Substitutions in an antibody Fv against ComFB

The target was late competence development protein ComFB, from Thermotogota.

Target sequence: MNKGDSPFLFENIMELVVDEVIEDLLKVPTLQVCRCDRCYIDIKALALNRLPPKYVVTERGEIFAKLGTFRNQVRVDVLKAVIEAIEIVRQRPSHSALSPVFKKE

Starting Fv, with the heavy (H:) and light (L:) chains each numbered sequentially: VH: EVQLVESGGGLVQPGGSLRLSCAASGLTLSNDFMSWVRQAPGKGLEWVSVFLIPSFINNADSVKGRFTISRDNSKNTLYLQMNSLRAEDTAVYYCARDPLDDDSGVWGQGTTVTVSS VL: DIQMTQSPSSLSASVGDRVTITCRASQSSLSYLNWYQQKPGKAPKLLIYAASSLQSGVPSRFSGSGSGTDFTLTISSLQPEDFAIYYCQEWDFSRLISTFGPGTKVDIK

Structure prediction before any mutation:
């Protein structure tokens, strides 16, 4: 489904909630995990694999209303899954090098 | 059955140190978010410290720089190292499992710390 | 720090009354609110987590509601065992801090 002018969206709104939680947690400066694009996607994939998908078909203007209700229902489950994913990625990043900020002394 | 048992409380002089322990049974601490909460005599509840994951811990401003939370997974035990103790640290200290899990918050029965000269 | 308020600070009620306790929390993107009951000499007991989720083993007369900054604990029909102090707790995971409200004492009238 990639018709950009369609009035309907097909979305897994769990992905949207997971993105919001990752972005908010990565604002915490003392959280020592790599923030590159690859690590972000790894965190997202690990978190989503621990969560049930929520596929919806909706009109473009209605996606945020559906998201608001759904977000409140799953907030705890998503937070837990993302925090656990962050720890996994912190210990075992997929890229071959770590910045000096993430090296242990 | 899930249980948390605190220990290590006692009487200590101002400026002294204590280490509190929270031994867990019926759960694995490495999979849980854990807190220390205290209650001074006749007062309300005060959050002290949290351990979410090794890279994500924090302390309340009132104890920052003096208290250190840690976890020993091999002993399934959470610790609170308390240094430079003051009279206002006198309280019952509770170990609590954060209720973010679906099988919900568990509190220990508390251990009493008294700081007086 | 998050500063939380609870209202009322105390109340007197009869068995069978409907009791409402309110809590005002900070506004945070990753805020999370719990309610606890504490009886003299006992550890606090979790009643409600995530603002409205009833903890297992807690009677259905307890309910939680609210979002944003305003939250409510309701006891639909007060029972003799419900006379206690009630605390709300906020977690702000964007700052990794927690705060308890000052408590609400529910006494026998």
């Amino acid at each position: 489904m990639n018709k950009g002018d369609s009035p309907f969206l097909f979305e897994n709104i769990m992905e949207l909630v997971v993105d919001e939680v990752i972005e908010d947690l990565l604002k915490v400066p003392t959280l020592q995990v790599c923030r590159c694009d690859r690590c972000y996607i790894d965190i997202k994939a690990l978190a989503l694999n621990r969560l049930p998908p929520k596929y919806v078909v909706t009109e473009r203007g209605e996606i945020f209303a559906k998201l608001g209700t759904f977000r409140n229902q799953v907030r705890v489950d998503v937070l837990k899954a993302v925090i656990e994913a962050i720890e996994i990625v912190r210990q075992r990043p997929s890229h071959s090098a770590l910045s000096p900020v993430f090296k242990k002394e | 059955e899930v249980q948390l048992v605190e220990s290590g409380g006692g009487l200590v002089q101002p400026g002294g140190s204590l280490r509190l322990s929270c031994a867990a049974s019926g759960l694995t601490l490495s999979n849980d978010f854990m807190s220390w909460v205290r209650q001074a005599p006749g007062k309300g509840l005060e959050w002290v410290s949290v351990f979410l994951i090794p890279s994500f811990i924090n302390n309340a401003d009132s104890v920052k720089g003096r208290f250190t939370i840690s976890r020993d997974n091999s002993k399934n035990t959470l610790y609170l190292q308390m240094n430079s103790l003051r009279a206002e640290d006198t309280a019952v200290y509770y170990c609590a499992r954060d209720p973010l899990d679906d099988d919900s918050g568990v509190w220990g029965q508390g251990t009493t710390v008294t700081v007086s000269s | 720090d998050i500063q939380m308020t609870q209202s009322p600070s105390s109340l007197s009620a009869s068995v069978g009354d409907r009791v409402t306790i309110t809590c005002r929390a900070s506004q945070s993107s990753l805020s999370y609110l719990n309610w606890y009951q504490q009886k003299p000499g006992k550890a606090p007991k979790l009643l409600i987590y995530a603002a409205s989720s009833l903890q297992s083993g807690v009677p259905s007369r307890f309910s939680g509601s609210g979002s944003g900054t305003d939250f409510t604990l309701t006891i639909s029909s007060l029972q003799p065992e419900d006379f206690a102090i009630y605390y709300c707790q906020e977690w702000d995971f964007s700052r990794l801090i927690s705060t308890f409200g000052p408590g609400t004492k529910v006494d026998i009238k």

All structures and changes in binding described here came from computation, and none was measured.

1. Computationally, the binder carrying H:I53V/L:S29F bound more favorably than the starting design. In CDR-L1, L:Ser29 had hydrogen-bonded to target Asp24, whereas the phenylalanine lay against target Glu20, Val21 and Arg71. In CDR-H2, H:Val53 kept the isoleucine's contacts with target Ile83 and Glu87, and nearby H:Ser55 gained a backbone hydrogen bond to that glutamate. The ring's broader packing plausibly helped, although neither substitution was tested alone. This variant became the template, the best design so far, on which further substitutions were made.

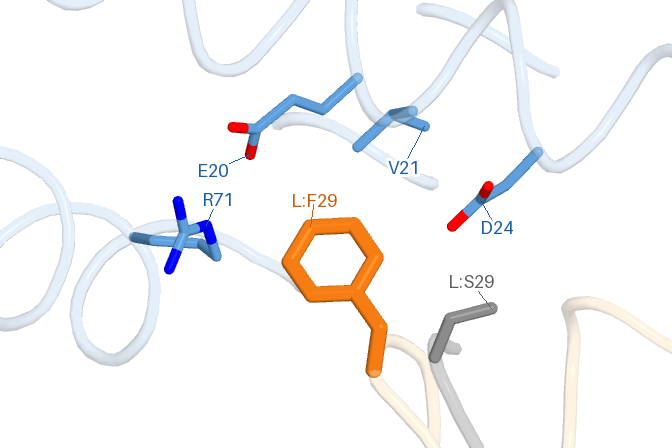
L:S29F with target Glu20, Val21, Asp24 and Arg71, showing the old side chain in gray, the new one in orange and target residues in blue. Dashes in these pictures mark polar contacts in a single prediction; a bond that most other predictions lack is treated as absent in the text.

2. Set against the template, the H:L52K/H:S55L variant was predicted to bind far more weakly. H:Leu52 had grazed target Ile83, and H:Ser55 had hydrogen-bonded to target Glu87 through both backbone and side chain. The new complex could not be modelled reliably. Placing a charge beside a hydrophobic residue and removing the serine hydroxyl were both possible causes.

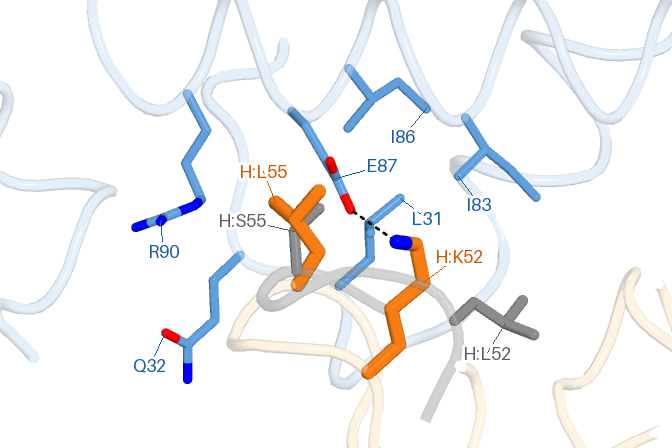
H:L52K/H:S55L with target Leu31, Gln32, Ile83, Ile86, Glu87 and Arg90.

3. The binder bearing H:P54Y/L:F29D was expected to engage the target far less tightly than the template. H:Pro54 had rested on target Glu87, and L:Phe29 on target Glu20, Val21 and Arg71. No dependable binding arrangement emerged. Aspartate may have been repelled by target Glu20 and Asp24, while exchanging rigid proline for bulky tyrosine may have reshaped CDR-H2.

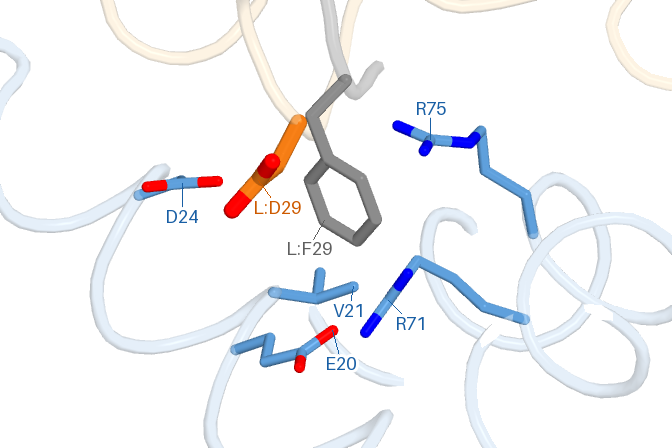
L:F29D with target Glu20, Val21, Asp24, Arg71 and Arg75.

4. Predicted affinity for the H:L100E/L:S31I variant went down. In CDR-H3, H:Leu100 had touched target Val76 and Lys80, but glutamate kept only the lysine contact. L:Ser31 had made a backbone hydrogen bond to target Arg75, which isoleucine merely brushed. H:Asp101 also left target Val76, and L:Leu30 left target Val21. Either the reduced hydrophobic packing or the missing hydrogen bond could have accounted for the decline.

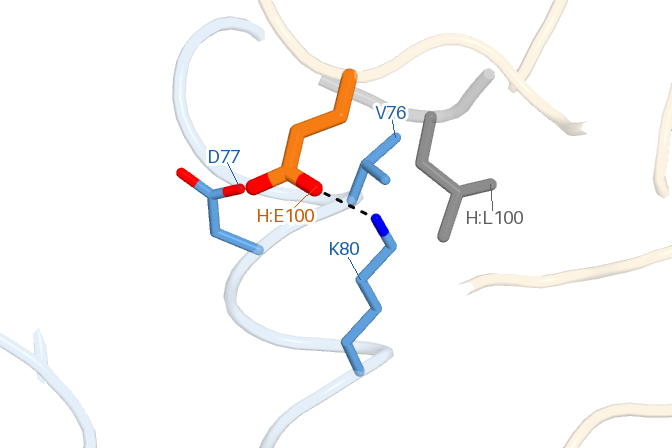
H:L100E with target Val76, Asp77 and Lys80, the old binder overlaid on the new complex.

5. H:S55Q/L:S31E was a probable impairment, and a large one. In the template, H:Ser55 had hydrogen-bonded to target Glu87, and L:Ser31 had formed a backbone hydrogen bond with target Arg75. The variant's placement was too uncertain to reveal new contacts. Glutamate near an arginine might look attractive, but longer side chains may not have fitted where the small serines sat.

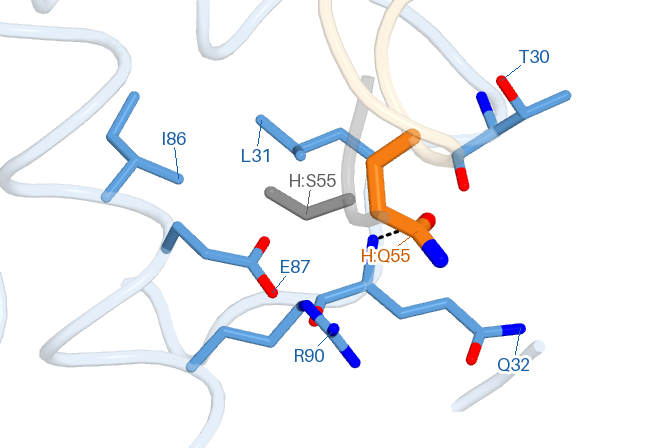
H:S55Q with target Thr30, Leu31, Gln32, Ile86, Glu87 and Arg90.

6. Relative to the template, H:F56V made the modelled interaction much stronger. H:Phe56 had contacted target Leu25, Leu31, Ile83 and Ile86, and valine retained all but Leu25. Meanwhile, H:Ser55 gained packing and a backbone-to-backbone hydrogen bond with target Gln32, and H:Leu52 settled against target Ile83, although L:Leu30 lost target Leu25. The smaller hydrophobic side chain apparently let CDR-H2 sit closer to the target loop while still covering the nonpolar patch. This variant became the template.

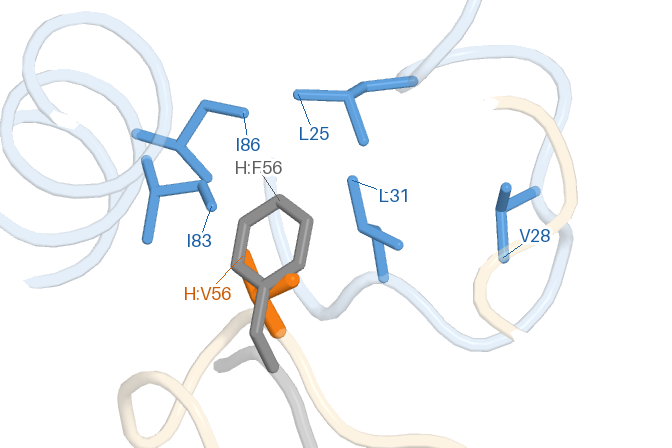
H:F56V with target Leu25, Val28, Leu31, Ile83 and Ile86.

7. Computationally, the binder carrying H:S55G/H:V56F bound less favorably than the template. Glycine kept the backbone hydrogen bond to target Glu87 but lost the side-chain bond, along with the contacts to target Gln32 and Arg90. The restored phenylalanine reached target Leu25 again, while H:Ile57 lost its backbone hydrogen bond to target Thr30. Undoing the previous substitution could alone have explained the decline, so the effect of glycine remained unclear.

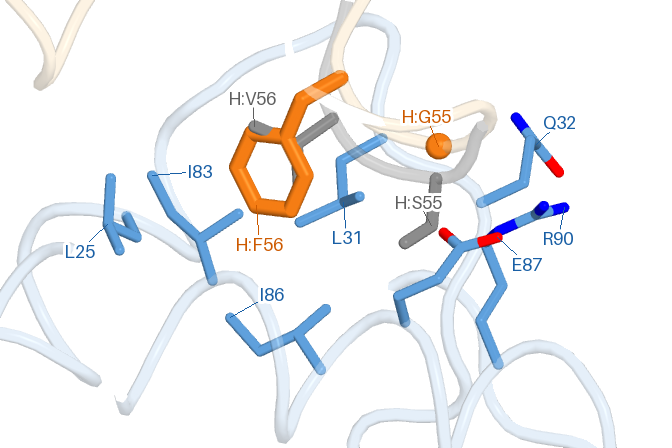
H:S55G/H:V56F with target Leu25, Leu31, Gln32, Ile83, Ile86, Glu87 and Arg90.

8. Compared with the template, the L:Y32R/L:S94Q variant was predicted to bind more weakly. L:Tyr32 had lain against target Arg75 and Val76, and its replacement brought a positive charge close to that arginine. In CDR-L3, L:Gln94 preserved the serine's hydrogen bond and packing with target Asp24. Charge repulsion and loss of the ring at L:32 therefore seemed the likelier causes, though the substitutions were not separated.

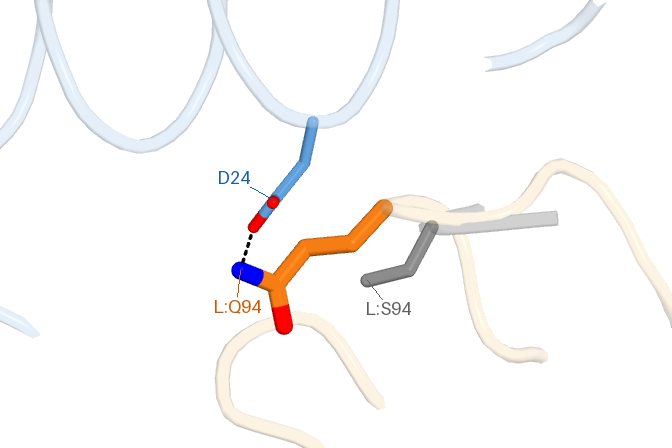
L:S94Q with target Asp24.

9. The binder bearing L:R95I was expected to engage the target about as tightly as the template. Arginine and isoleucine alike only skimmed target Val28, suggesting that this CDR-L3 side chain contributed little. Neighboring L:Ser94 lost its hydrogen bond to target Asp24 without evident cost. The substitution was not carried forward.

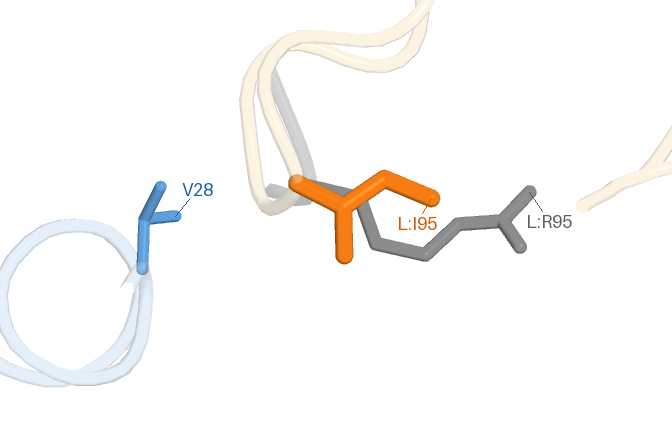
L:R95I with target Val28.

10. Predicted affinity for the H:I57H variant fell. Both isoleucine and histidine made a backbone hydrogen bond to target Thr30 from this CDR-H2 position, so the contacts did not explain the loss. The template kept H:Ile57.

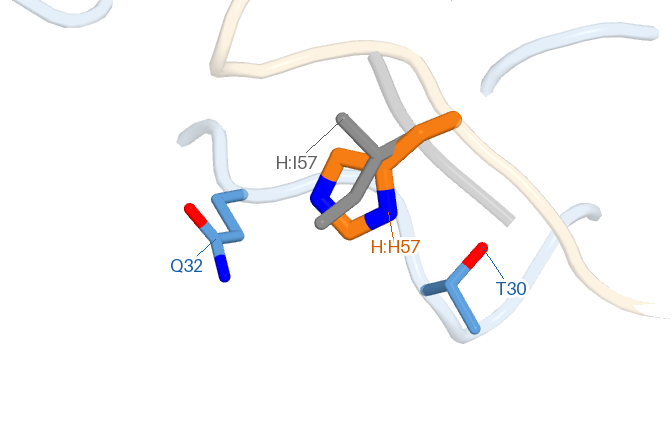
H:I57H with target Thr30 and Gln32.

11. For H:S55T/L:F29M, the prediction was a severe impairment. Threonine preserved the hydrogen bonds to target Glu87 but lost the serine's backbone pairing and packing with target Gln32. Methionine touched target Glu20 and Arg71, giving up the phenylalanine's contacts with target Val21 and Arg75. H:Val53 also parted from target Glu87, and H:Val56 from target Ile86. The added methyl group may have crowded CDR-H2, and flexible methionine may have been a poor substitute for a flat ring.

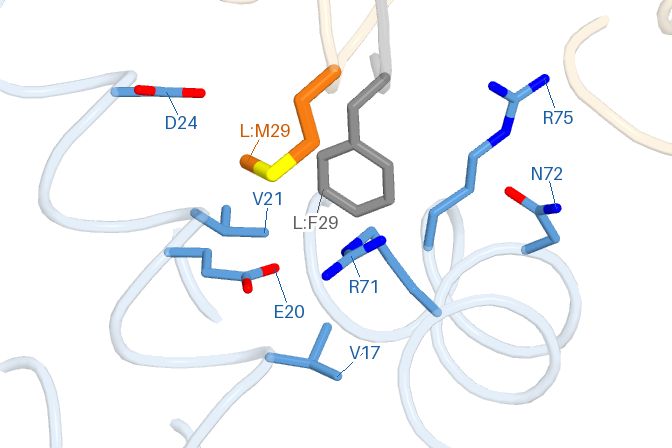
L:F29M with target Val17, Glu20, Val21, Asp24, Arg71, Asn72 and Arg75.

12. Relative to the template, L:Y32F strengthened the computed interaction. The ring lay against target Arg75 and Val76 with or without its hydroxyl. Elsewhere, L:Phe29 picked up target Glu20, L:Leu96 reached target Leu25 and H:Ser55 added packing against target Glu87, while L:Ser94 lost its hydrogen bond to target Asp24. A less polar ring perhaps suited the valine and the arginine's aliphatic stem, allowing small adjustments across the interface. This variant became the template.

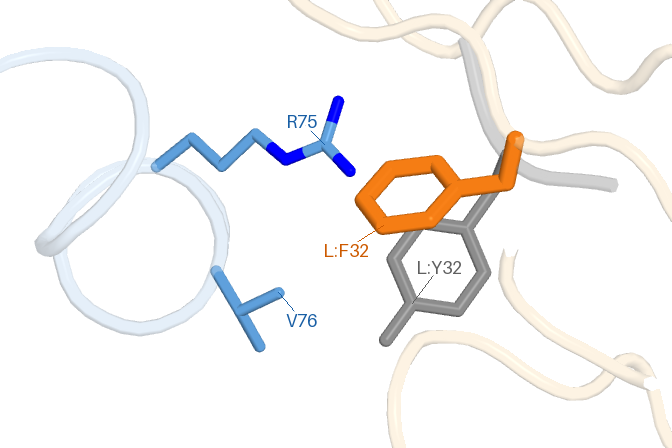
L:Y32F with target Arg75 and Val76.

13. Computationally, the binder carrying H:S55Q bound far less favorably than the template. Glutamine kept the backbone pairing with target Gln32 and formed hydrogen bonds to target Arg90 and the backbone of target Ile86, but lost the serine's bonds to target Glu87. The binder shifted, separating H:Val56 from target Ile86, H:Asn58 from target Thr30 and L:Phe29 from target Glu20. The new hydrogen bonds seemingly could not compensate for the lost anchor and the displacement.

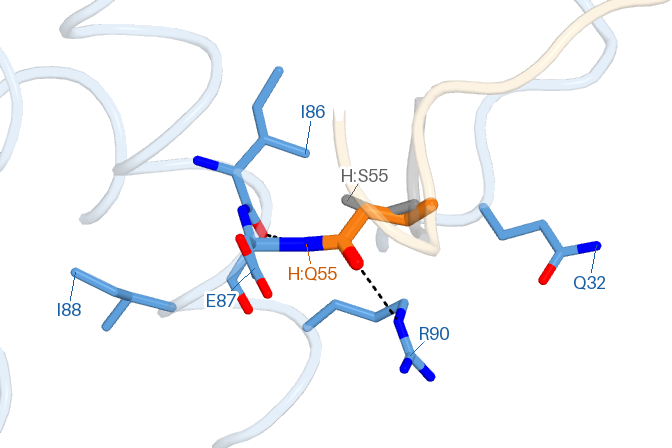
H:S55Q with target Gln32, Ile86, Glu87, Ile88 and Arg90.

14. Next to the template, the H:S55W/L:F29Q variant was predicted to bind much more weakly. H:Ser55 had fitted among target Gln32, Glu87 and Arg90, while L:Phe29 had covered target Val17, Glu20, Val21, Arg71 and Arg75. No trustworthy model of the complex resulted. Tryptophan was probably too large for the first site, and glutamine may have been too polar for the second.

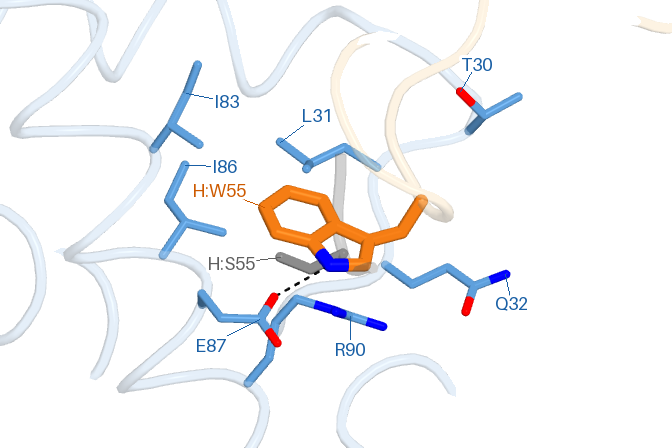
H:S55W with target Thr30, Leu31, Gln32, Ile83, Ile86, Glu87 and Arg90.

15. The binder bearing L:F29S/L:F32G was expected to hold the target far less tightly than the template. Together, the two phenylalanines had covered a surface running from target Val17 and Val21 to Arg75 and Val76. Neither small replacement made a lasting contact. L:Leu30 also lost target Val21, and L:Ser31 lost its backbone hydrogen bond to target Arg75, suggesting that one or both rings had helped seat the whole of CDR-L1.

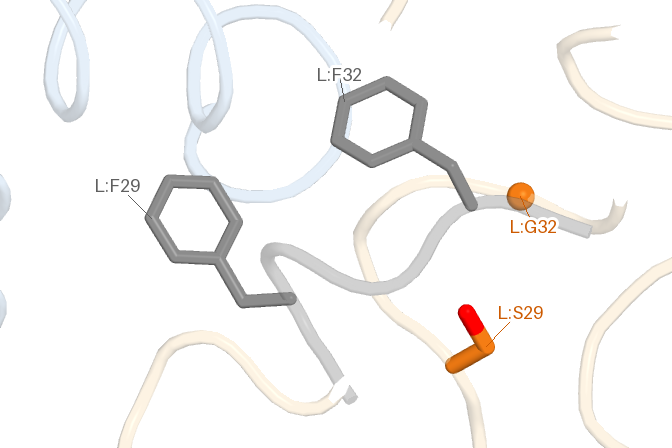
L:F29S/L:F32G, the old binder overlaid on the new complex, with no target residue near enough to be drawn.

16. Predicted affinity for the H:D101N variant stayed about the same. Aspartate and asparagine both rested against target Val76. H:Asp101 had formed a salt bridge with target Lys80 in the starting design, but the template no longer had it, which may explain why removing the charge mattered little. The aspartate was retained.

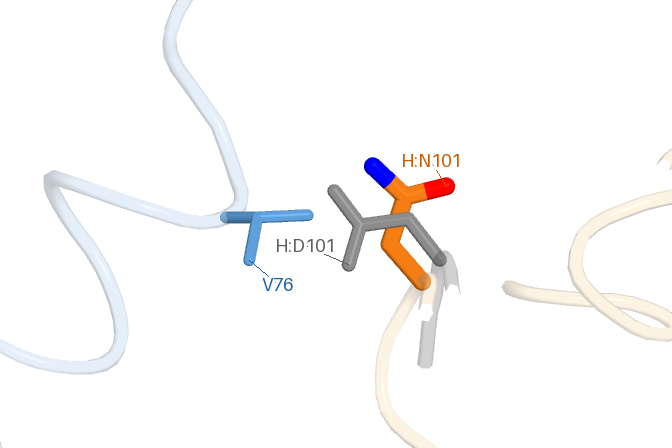
H:D101N with target Val76.

17. H:L29I was, by prediction, a probable wash. Neither leucine nor isoleucine at this CDR-H1 position stayed in contact with the target, so a conservative exchange presumably had little to act on. The template was left unchanged.

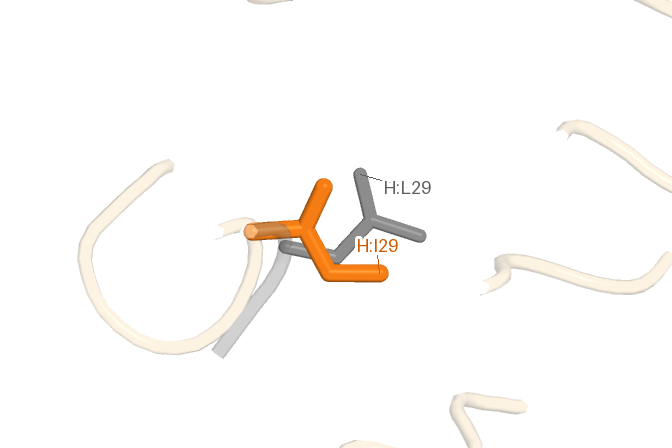
H:L29I, with no target residue near enough to be drawn.

The best design overall was variant 12, which carried H:I53V/H:F56V/L:S29F/L:Y32F. It was predicted to bind far better than the starting design, and its interface was modelled with confidence.

Final sequence: VH: EVQLVESGGGLVQPGGSLRLSCAASGLTLSNDFMSWVRQAPGKGLEWVSVFLVPSVINNADSVKGRFTISRDNSKNTLYLQMNSLRAEDTAVYYCARDPLDDDSGVWGQGTTVTVSS VL: DIQMTQSPSSLSASVGDRVTITCRASQSFLSFLNWYQQKPGKAPKLLIYAASSLQSGVPSRFSGSGSGTDFTLTISSLQPEDFAIYYCQEWDFSRLISTFGPGTKVDIK

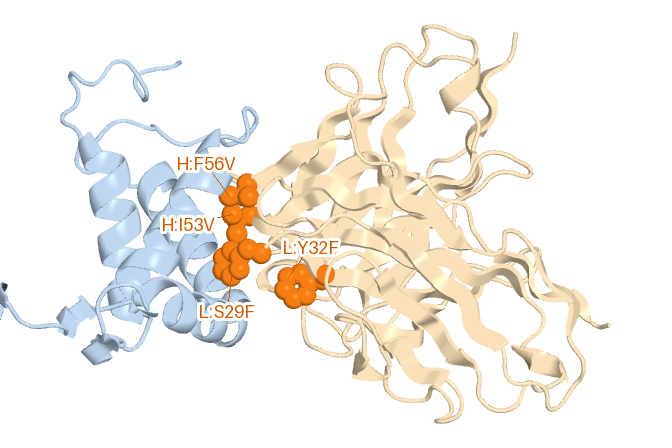
The whole final complex, with the target in pale blue, the binder in pale orange and side chains that differ from the start as orange spheres.

The predictions favored a compact CDR-H2 fitted against the target's Thr30 to Gln32 loop and the helix bearing Ile83, Ile86 and Glu87. At its center, H:Ser55 hydrogen-bonded to both target Gln32 and Glu87. Every variant that replaced this serine fared worse, although only glutamine was tested alone. At H:56, a small hydrophobic valine facing target Leu31 and Ile86 was strongly preferred to phenylalanine. H:Phe33, H:Leu52 and H:Val53 supplied nonpolar cover for target Ile83, and isoleucine was preferred to histidine at H:57 for reasons the contacts did not reveal.

On the light chain, the predictions favored aromatic rings in CDR-L1. Phenylalanine outperformed tyrosine at L:32, against target Arg75 and Val76. L:Phe29 spread over target Val17, Val21 and the charged residues around them, although its support came only from paired substitutions. L:Phe93, L:Leu96 and H:Leu100 added hydrophobic packing, while L:95, H:101 and H:29 each tolerated the one substitution tried. The results argued against extra bulk at H:55 or H:56 and, less directly, against removing the CDR-L1 rings, placing a positive charge beside target Arg75, or putting charged residues where hydrophobic ones met the target.